User: The target is an RNA-binding S4 domain-containing protein from Pseudomonadota.

Target sequence: MNDDAETRIDKWLWAARFFKTRGLAKTAIDGGHVHINGTRAKPARCVHPGDTLDLTIGERKITLVVAGLSNTRGPAPVAQQLYAETPESLARAEAARAERRLGQPVRTGGRPTKRDRRAIHRFNEGADR

Starting minibinder: SAASERRVIMIFIKWFKYYIEKGKIKKARHYYRLFKNRAKRFAKKYGDKEIAEELKEVERLLQ

Structure prediction before any mutation:
Amino acid sequence: MNDDAETRIDKWLWAARFFKTRGLAKTAIDGGHVHINGTRAKPARCVHPGDTLDLTIGERKITLVVAGLSNTRGPAPVAQQLYAETPESLARAEAARAERRLGQPVRTGGRPTKRDRRAIHRFNEGADR
Amino acid sequence: SAASERRVIMIFIKWFKYYIEKGKIKKARHYYRLFKNRAKRFAKKYGDKEIAEELKEVERLLQ
């Protein structure tokens, strides 16, 4: 636990393995895809344990609480210790997964479909990036 | 800070208890796995008896 360390949100997102590079994280932040405690983030904003982040990555919306800080990008098990997804976010991911399992690929035409969407993802897609 | 870490631990315990009350033990265990070691370390490091007691209750609820 390192209370004196400050980690900028772009670096933290990279360290937590939500983005492969800090540049990608910065692009997502600049595009409005990252909110901290309800407010749109800037790349240099620092994060602290207890902050809530809302991330939009592709079609996934992830809400998490920052559990730890890191200025380095370690292996996935270490990175997963830096945050915890909220119950609501997990329920949203489970609902999306269950909808995929129940729904058949939709077709173009009247109903969406069609191979739609092979963007249907297993959840906790953040672990897969 | 110690206060920030304590707040994170208490948030996870709150989520754990929410799912215990809903009878969703698997989800409760998910949060328990995320906080158990950090709660143990925090309670030991700072002599925090309230966190230690919360962790004992959490573990009793899982038995």

Expert: However believable they look, the structures and binding changes discussed here are all computed, not measured.

User: What does Tyr31Asn do in the binder's second helix?

Expert: The starting design, our parent, has no reliable placement on the target, so Tyr31 has no known partners. Computed binding goes down. The candidate has no dependable pose either, though losing a broad aromatic surface may be the cost.

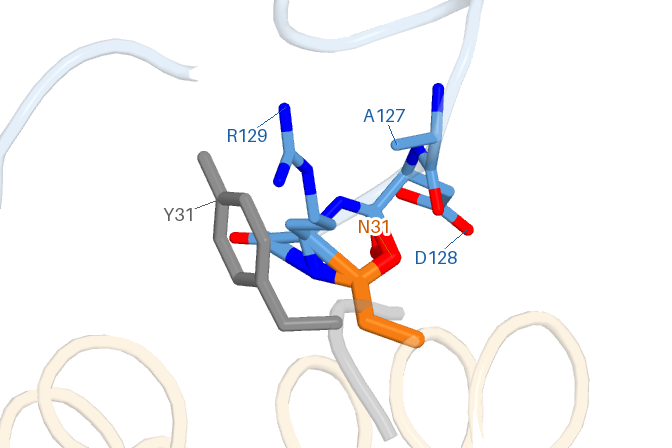
Tyr31Asn near target Ala127, Asp128 and Arg129, with the parent overlaid on the candidate's pose, the old side chain gray, the new one orange and target residues blue. Throughout, dashed lines are the polar contacts of just the one model drawn; the text counts only contacts that most of the models share.

User: And Trp15Tyr, in the first helix?

Expert: Trp15's contacts are likewise unknown. Computed binding stays about level, and the parent is kept. The pose remains uncertain, but one aromatic ring may stand in for another.

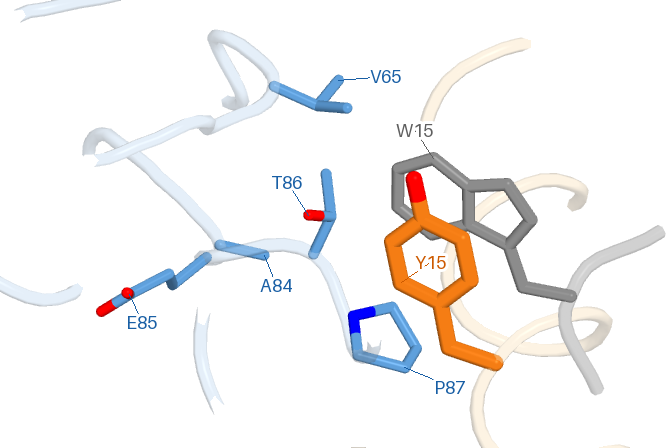
Trp15Tyr with target Val65, Ala84, Glu85, Thr86 and Pro87.

User: How about Tyr19Leu, one turn along?

Expert: Tyr19 has no established partner. With leucine, computed binding goes down. No trustworthy pose emerges to show why, although the mutation removes both a ring and a hydroxyl.

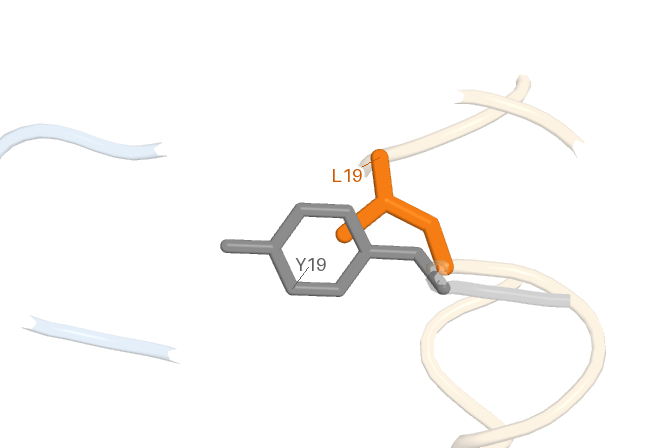
Tyr19Leu, with the parent overlaid on the candidate's pose and no target residue close enough to draw.

User: What about Tyr19Met?

Expert: This replaces the same unplaced tyrosine, and computed binding goes down again. The pose is still unresolved, but the two results suggest that a greasy side chain alone cannot replace tyrosine here.

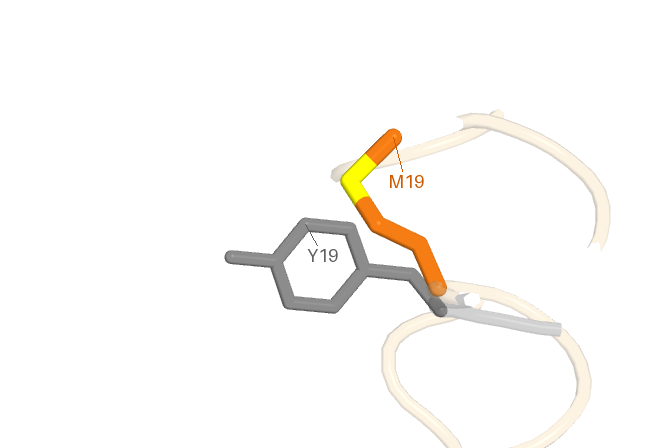
Tyr19Met, with the parent overlaid on the candidate's pose and no target residue within drawing range.

User: What happens with Leu34Phe, in the second helix?

Expert: What Leu34 touches cannot be said yet. Computed binding goes down with the larger, stiffer side chain, and there are no reliable contacts to explain it.

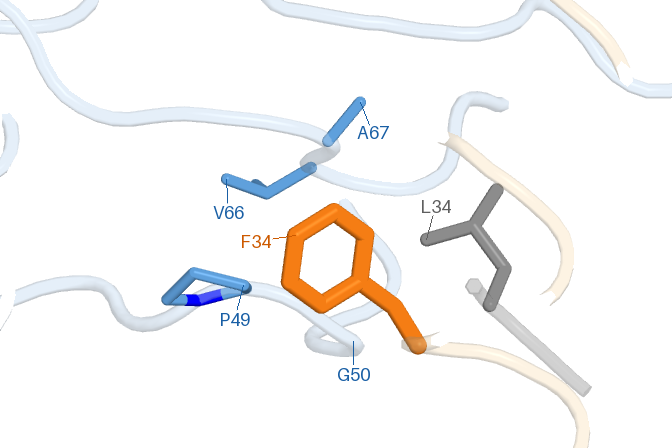
Leu34Phe near target Pro49, Gly50, Val66 and Ala67, with the parent superimposed on the candidate's pose.

User: And Ser1Ile, at the binder's tip?

Expert: Ser1 precedes the first helix, with no defined contacts. Here computed binding goes down. The candidate's placement is doubtful, but a small polar residue may suit a helix start better than a branched, greasy one.

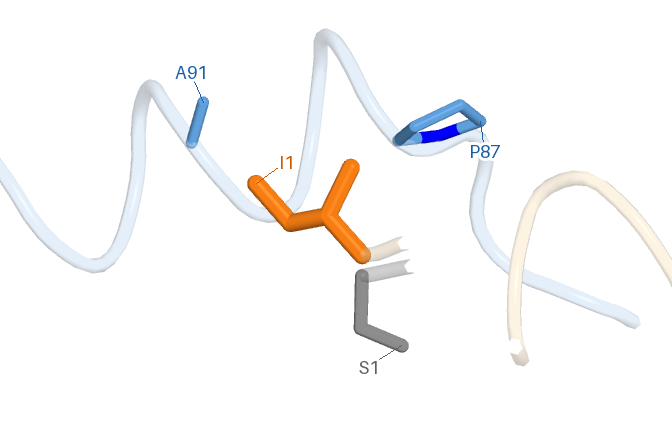
Ser1Ile near target Pro87 and Ala91, with the parent superimposed on the candidate's pose.

User: What does Ala2Arg do next door?

Expert: Ala2 opens the first helix, its partners unknown. Computed binding is essentially unchanged, so the parent stays. Extra positive charge here does not settle the pose.

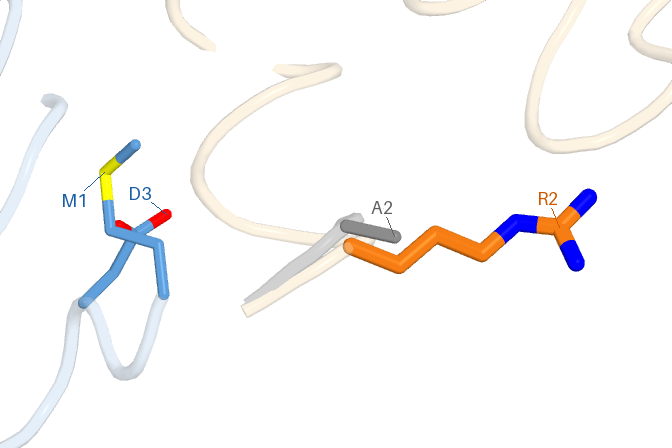
Ala2Arg with target Met1 and Asp3.

User: How does Arg7Thr fare?

Expert: Arg7, in the first helix, has no assignable contacts. Computed binding goes down, and the pose stays unclear. Threonine drops a positive charge and is a poorer helix former, and either could matter.

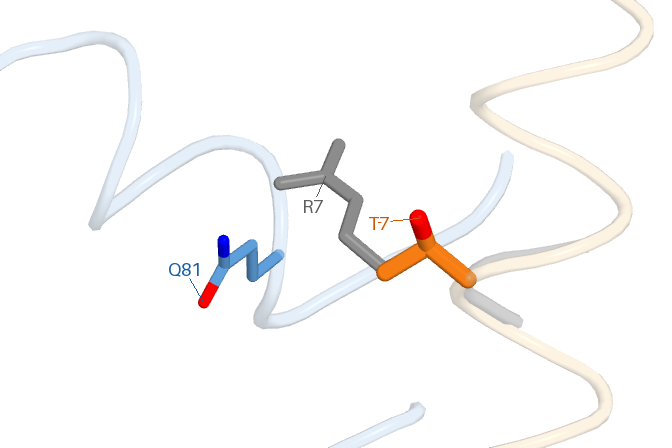
Arg7Thr near target Gln81, with the parent overlaid on the candidate's pose.

User: And Phe12Asp, in the same helix?

Expert: Phe12 cannot be placed against the target either. With aspartate, computed binding goes down. There is no firm pose to inspect, but a short acid would forfeit any nonpolar packing the ring provides.

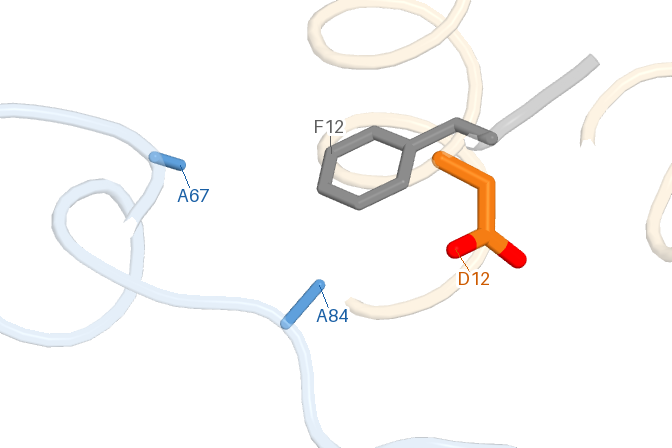
Phe12Asp with target Ala67 and Ala84.

User: What about Arg7Asp?

Expert: Arg7's partners remain unknown, and reversing its charge makes computed binding go down. No credible pose results. Like threonine, aspartate lacks arginine's positive charge and favors helices less, so both explanations remain open.

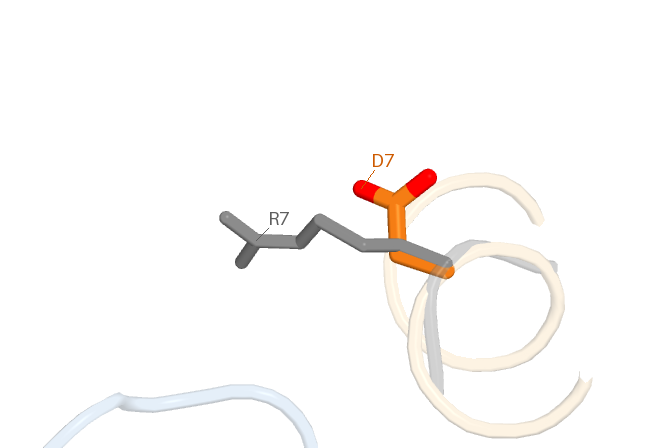
Arg7Asp, with the parent overlaid on the candidate's pose and no target residue near enough to show.

User: What does Glu5Arg do?

Expert: Glu5 lies early in the first helix, without identifiable contacts. Computed binding goes up sharply, and this candidate becomes the parent. There is now a credible pose, in which Arg5 rests against target Asp3 and forms a salt bridge with target Asp4. Glutamate would probably be repelled by this acidic loop, whereas arginine complements it.

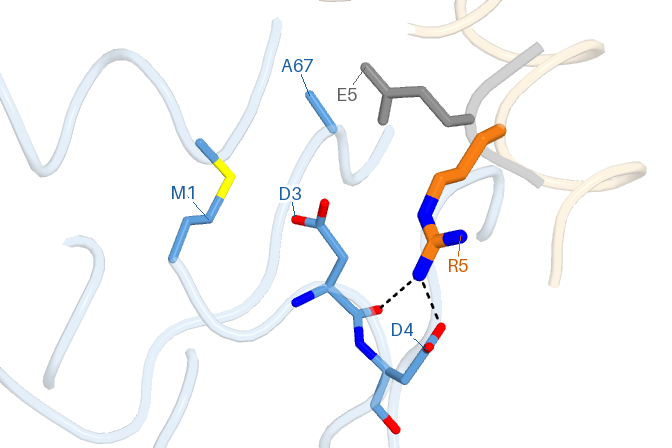
Glu5Arg with target Met1, Asp3, Asp4 and Ala67.

User: On that parent, what about Tyr31Leu?

Expert: Binder Tyr31 lies against target Ala84 and hydrogen-bonds to the backbone of target Glu85. Computed binding goes down steeply, and the pose becomes unreliable. Neither leucine nor the earlier asparagine can reproduce a flat ring with a hydroxyl at its far end, which may explain both losses.

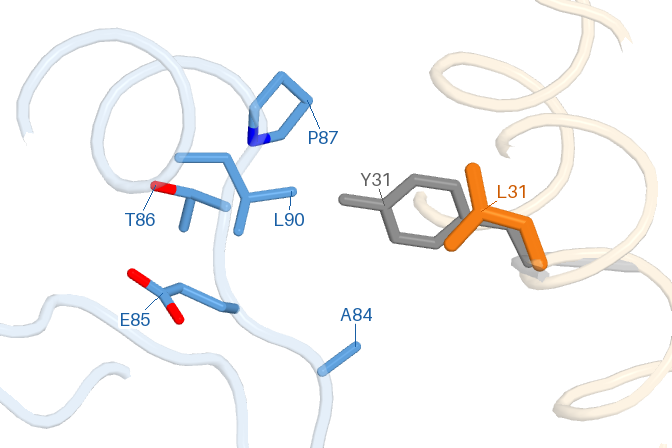
Tyr31Leu near target Ala84, Glu85, Thr86, Pro87 and Leu90, with the candidate overlaid on the parent's pose.

User: And Phe12Tyr?

Expert: Binder Phe12 nestles against target Val65, Ala67 and Ala84. Computed binding goes down a long way, and the candidate has no dependable placement. This nonpolar patch probably offers neither room nor a partner for the added hydroxyl. A dislike of polar groups would fit the aspartate result too.

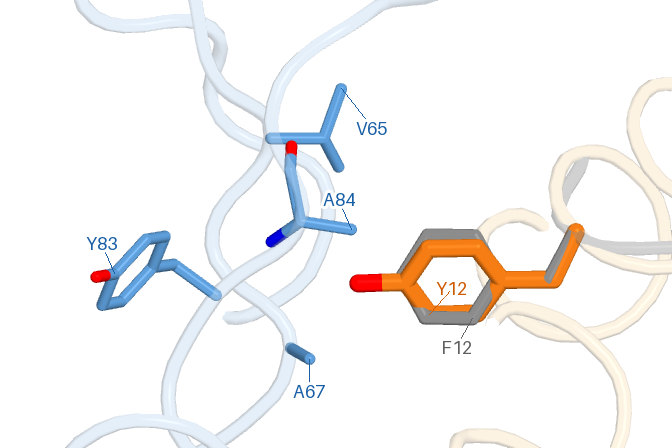
Phe12Tyr near target Val65, Ala67, Tyr83 and Ala84, with the candidate overlaid on the parent's pose.

User: What happens with Arg38Leu, in the second helix?

Expert: Binder Arg38 donates a hydrogen bond to the backbone of target Gln81. Computed binding goes down heavily, leaving the pose uncertain. Leucine is shorter and has no side-chain donor, so it likely removes an anchor.

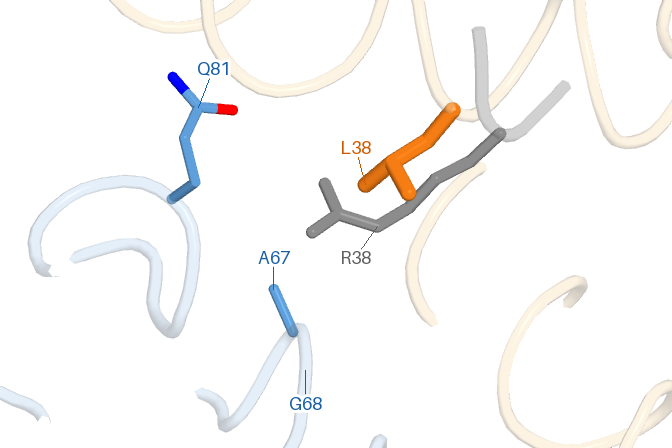
Arg38Leu with target Ala67, Gly68 and Gln81.

User: How about Leu34Lys?

Expert: Binder Leu34 sits against target Gln81 and Ala84. Computed binding goes up, making this the new parent. Lys34 keeps the Ala84 contact and hydrogen-bonds to the backbones of target Gln80 and Tyr83, while binder Tyr31 gains contact with target Leu90. Lysine's carbon chain seems to preserve some packing while its amine reaches backbone oxygens, which neither leucine nor phenylalanine can bond to.

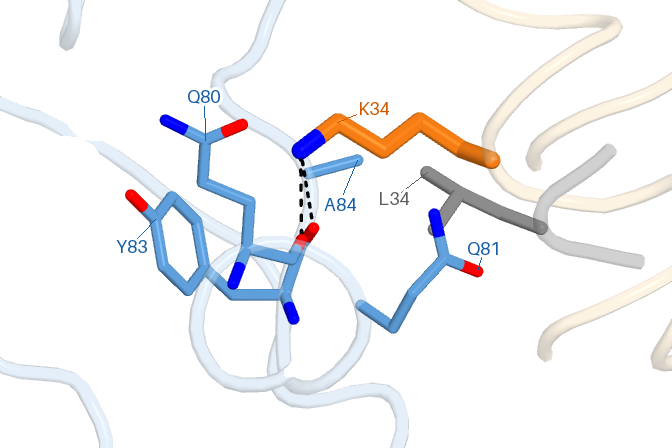
Leu34Lys with target Gln80, Gln81, Tyr83 and Ala84.

User: And Ile25Leu?

Expert: Binder Ile25, in the second helix, makes no lasting contact with the target. Computed binding goes up, and the mutation is kept. Leu25 has no steady partner on the target either, although binder Arg5 now also touches target Pro49. The contacts don't directly explain the gain; leucine's greater preference for helices may steady the binder.

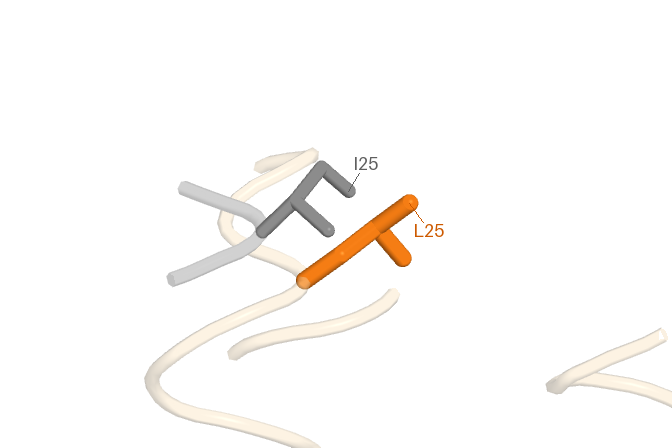
Ile25Leu, with no target residue close enough to draw.

User: Which design comes out best overall?

Expert: The one carrying Glu5Arg + Leu34Lys + Ile25Leu. Its computed binding is far above the start's, and its interface is predicted with confidence.

Final sequence: SAASRRRVIMIFIKWFKYYIEKGKLKKARHYYRKFKNRAKRFAKKYGDKEIAEELKEVERLLQ

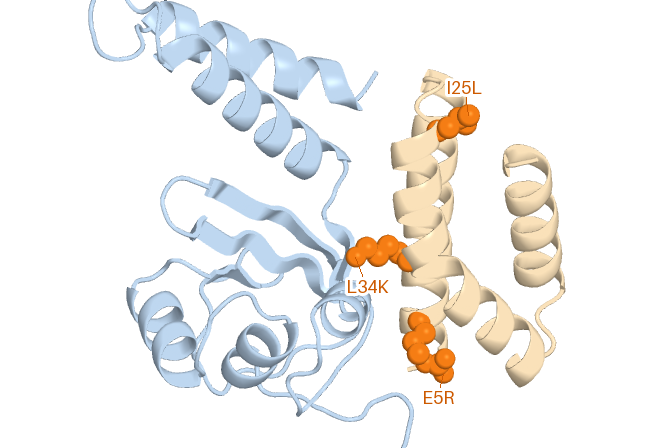
The final complex, with the target pale blue, the binder pale orange and side chains that differ from the start as orange spheres.

User: What does this target want from a binder?

Expert: The predictions favor positive charge facing the target's acidic loop. In the final model, binder Arg5 pairs with target Asp3 rather than Asp4, and binder Lys45 also bridges to Asp3. Binder Ser1 makes a backbone hydrogen bond to target Asp4, and across the interface, binder Lys27 pairs with target Glu94.

In the middle, they favor nonpolar and aromatic packing. Binder Phe12 covers target Val65, Ala67 and Ala84, and binder Val8 meets target Pro49 and Ala67. Binder Trp15 lies on target Val65, Thr86 and Pro87, with binder Tyr19 also against Pro87. Tyrosine at position 15 looks tolerable, though that comparison comes from the uncertain starting pose.

Along the second helix, they favor long side chains that can hydrogen-bond to the target's backbone: binder Tyr31 to Glu85, Lys34 to Gln80 and Tyr83, and Arg38 to Gln81. Away from the interface, leucine is preferred over isoleucine at position 25.

The clearest things to avoid are an acid at binder position 5, a polar group at 12, and leucine at 31 or 38. With less structural support, the predictions also argue against replacing Ser1, Arg7 or Tyr19 with the residues tried, and against phenylalanine at 34.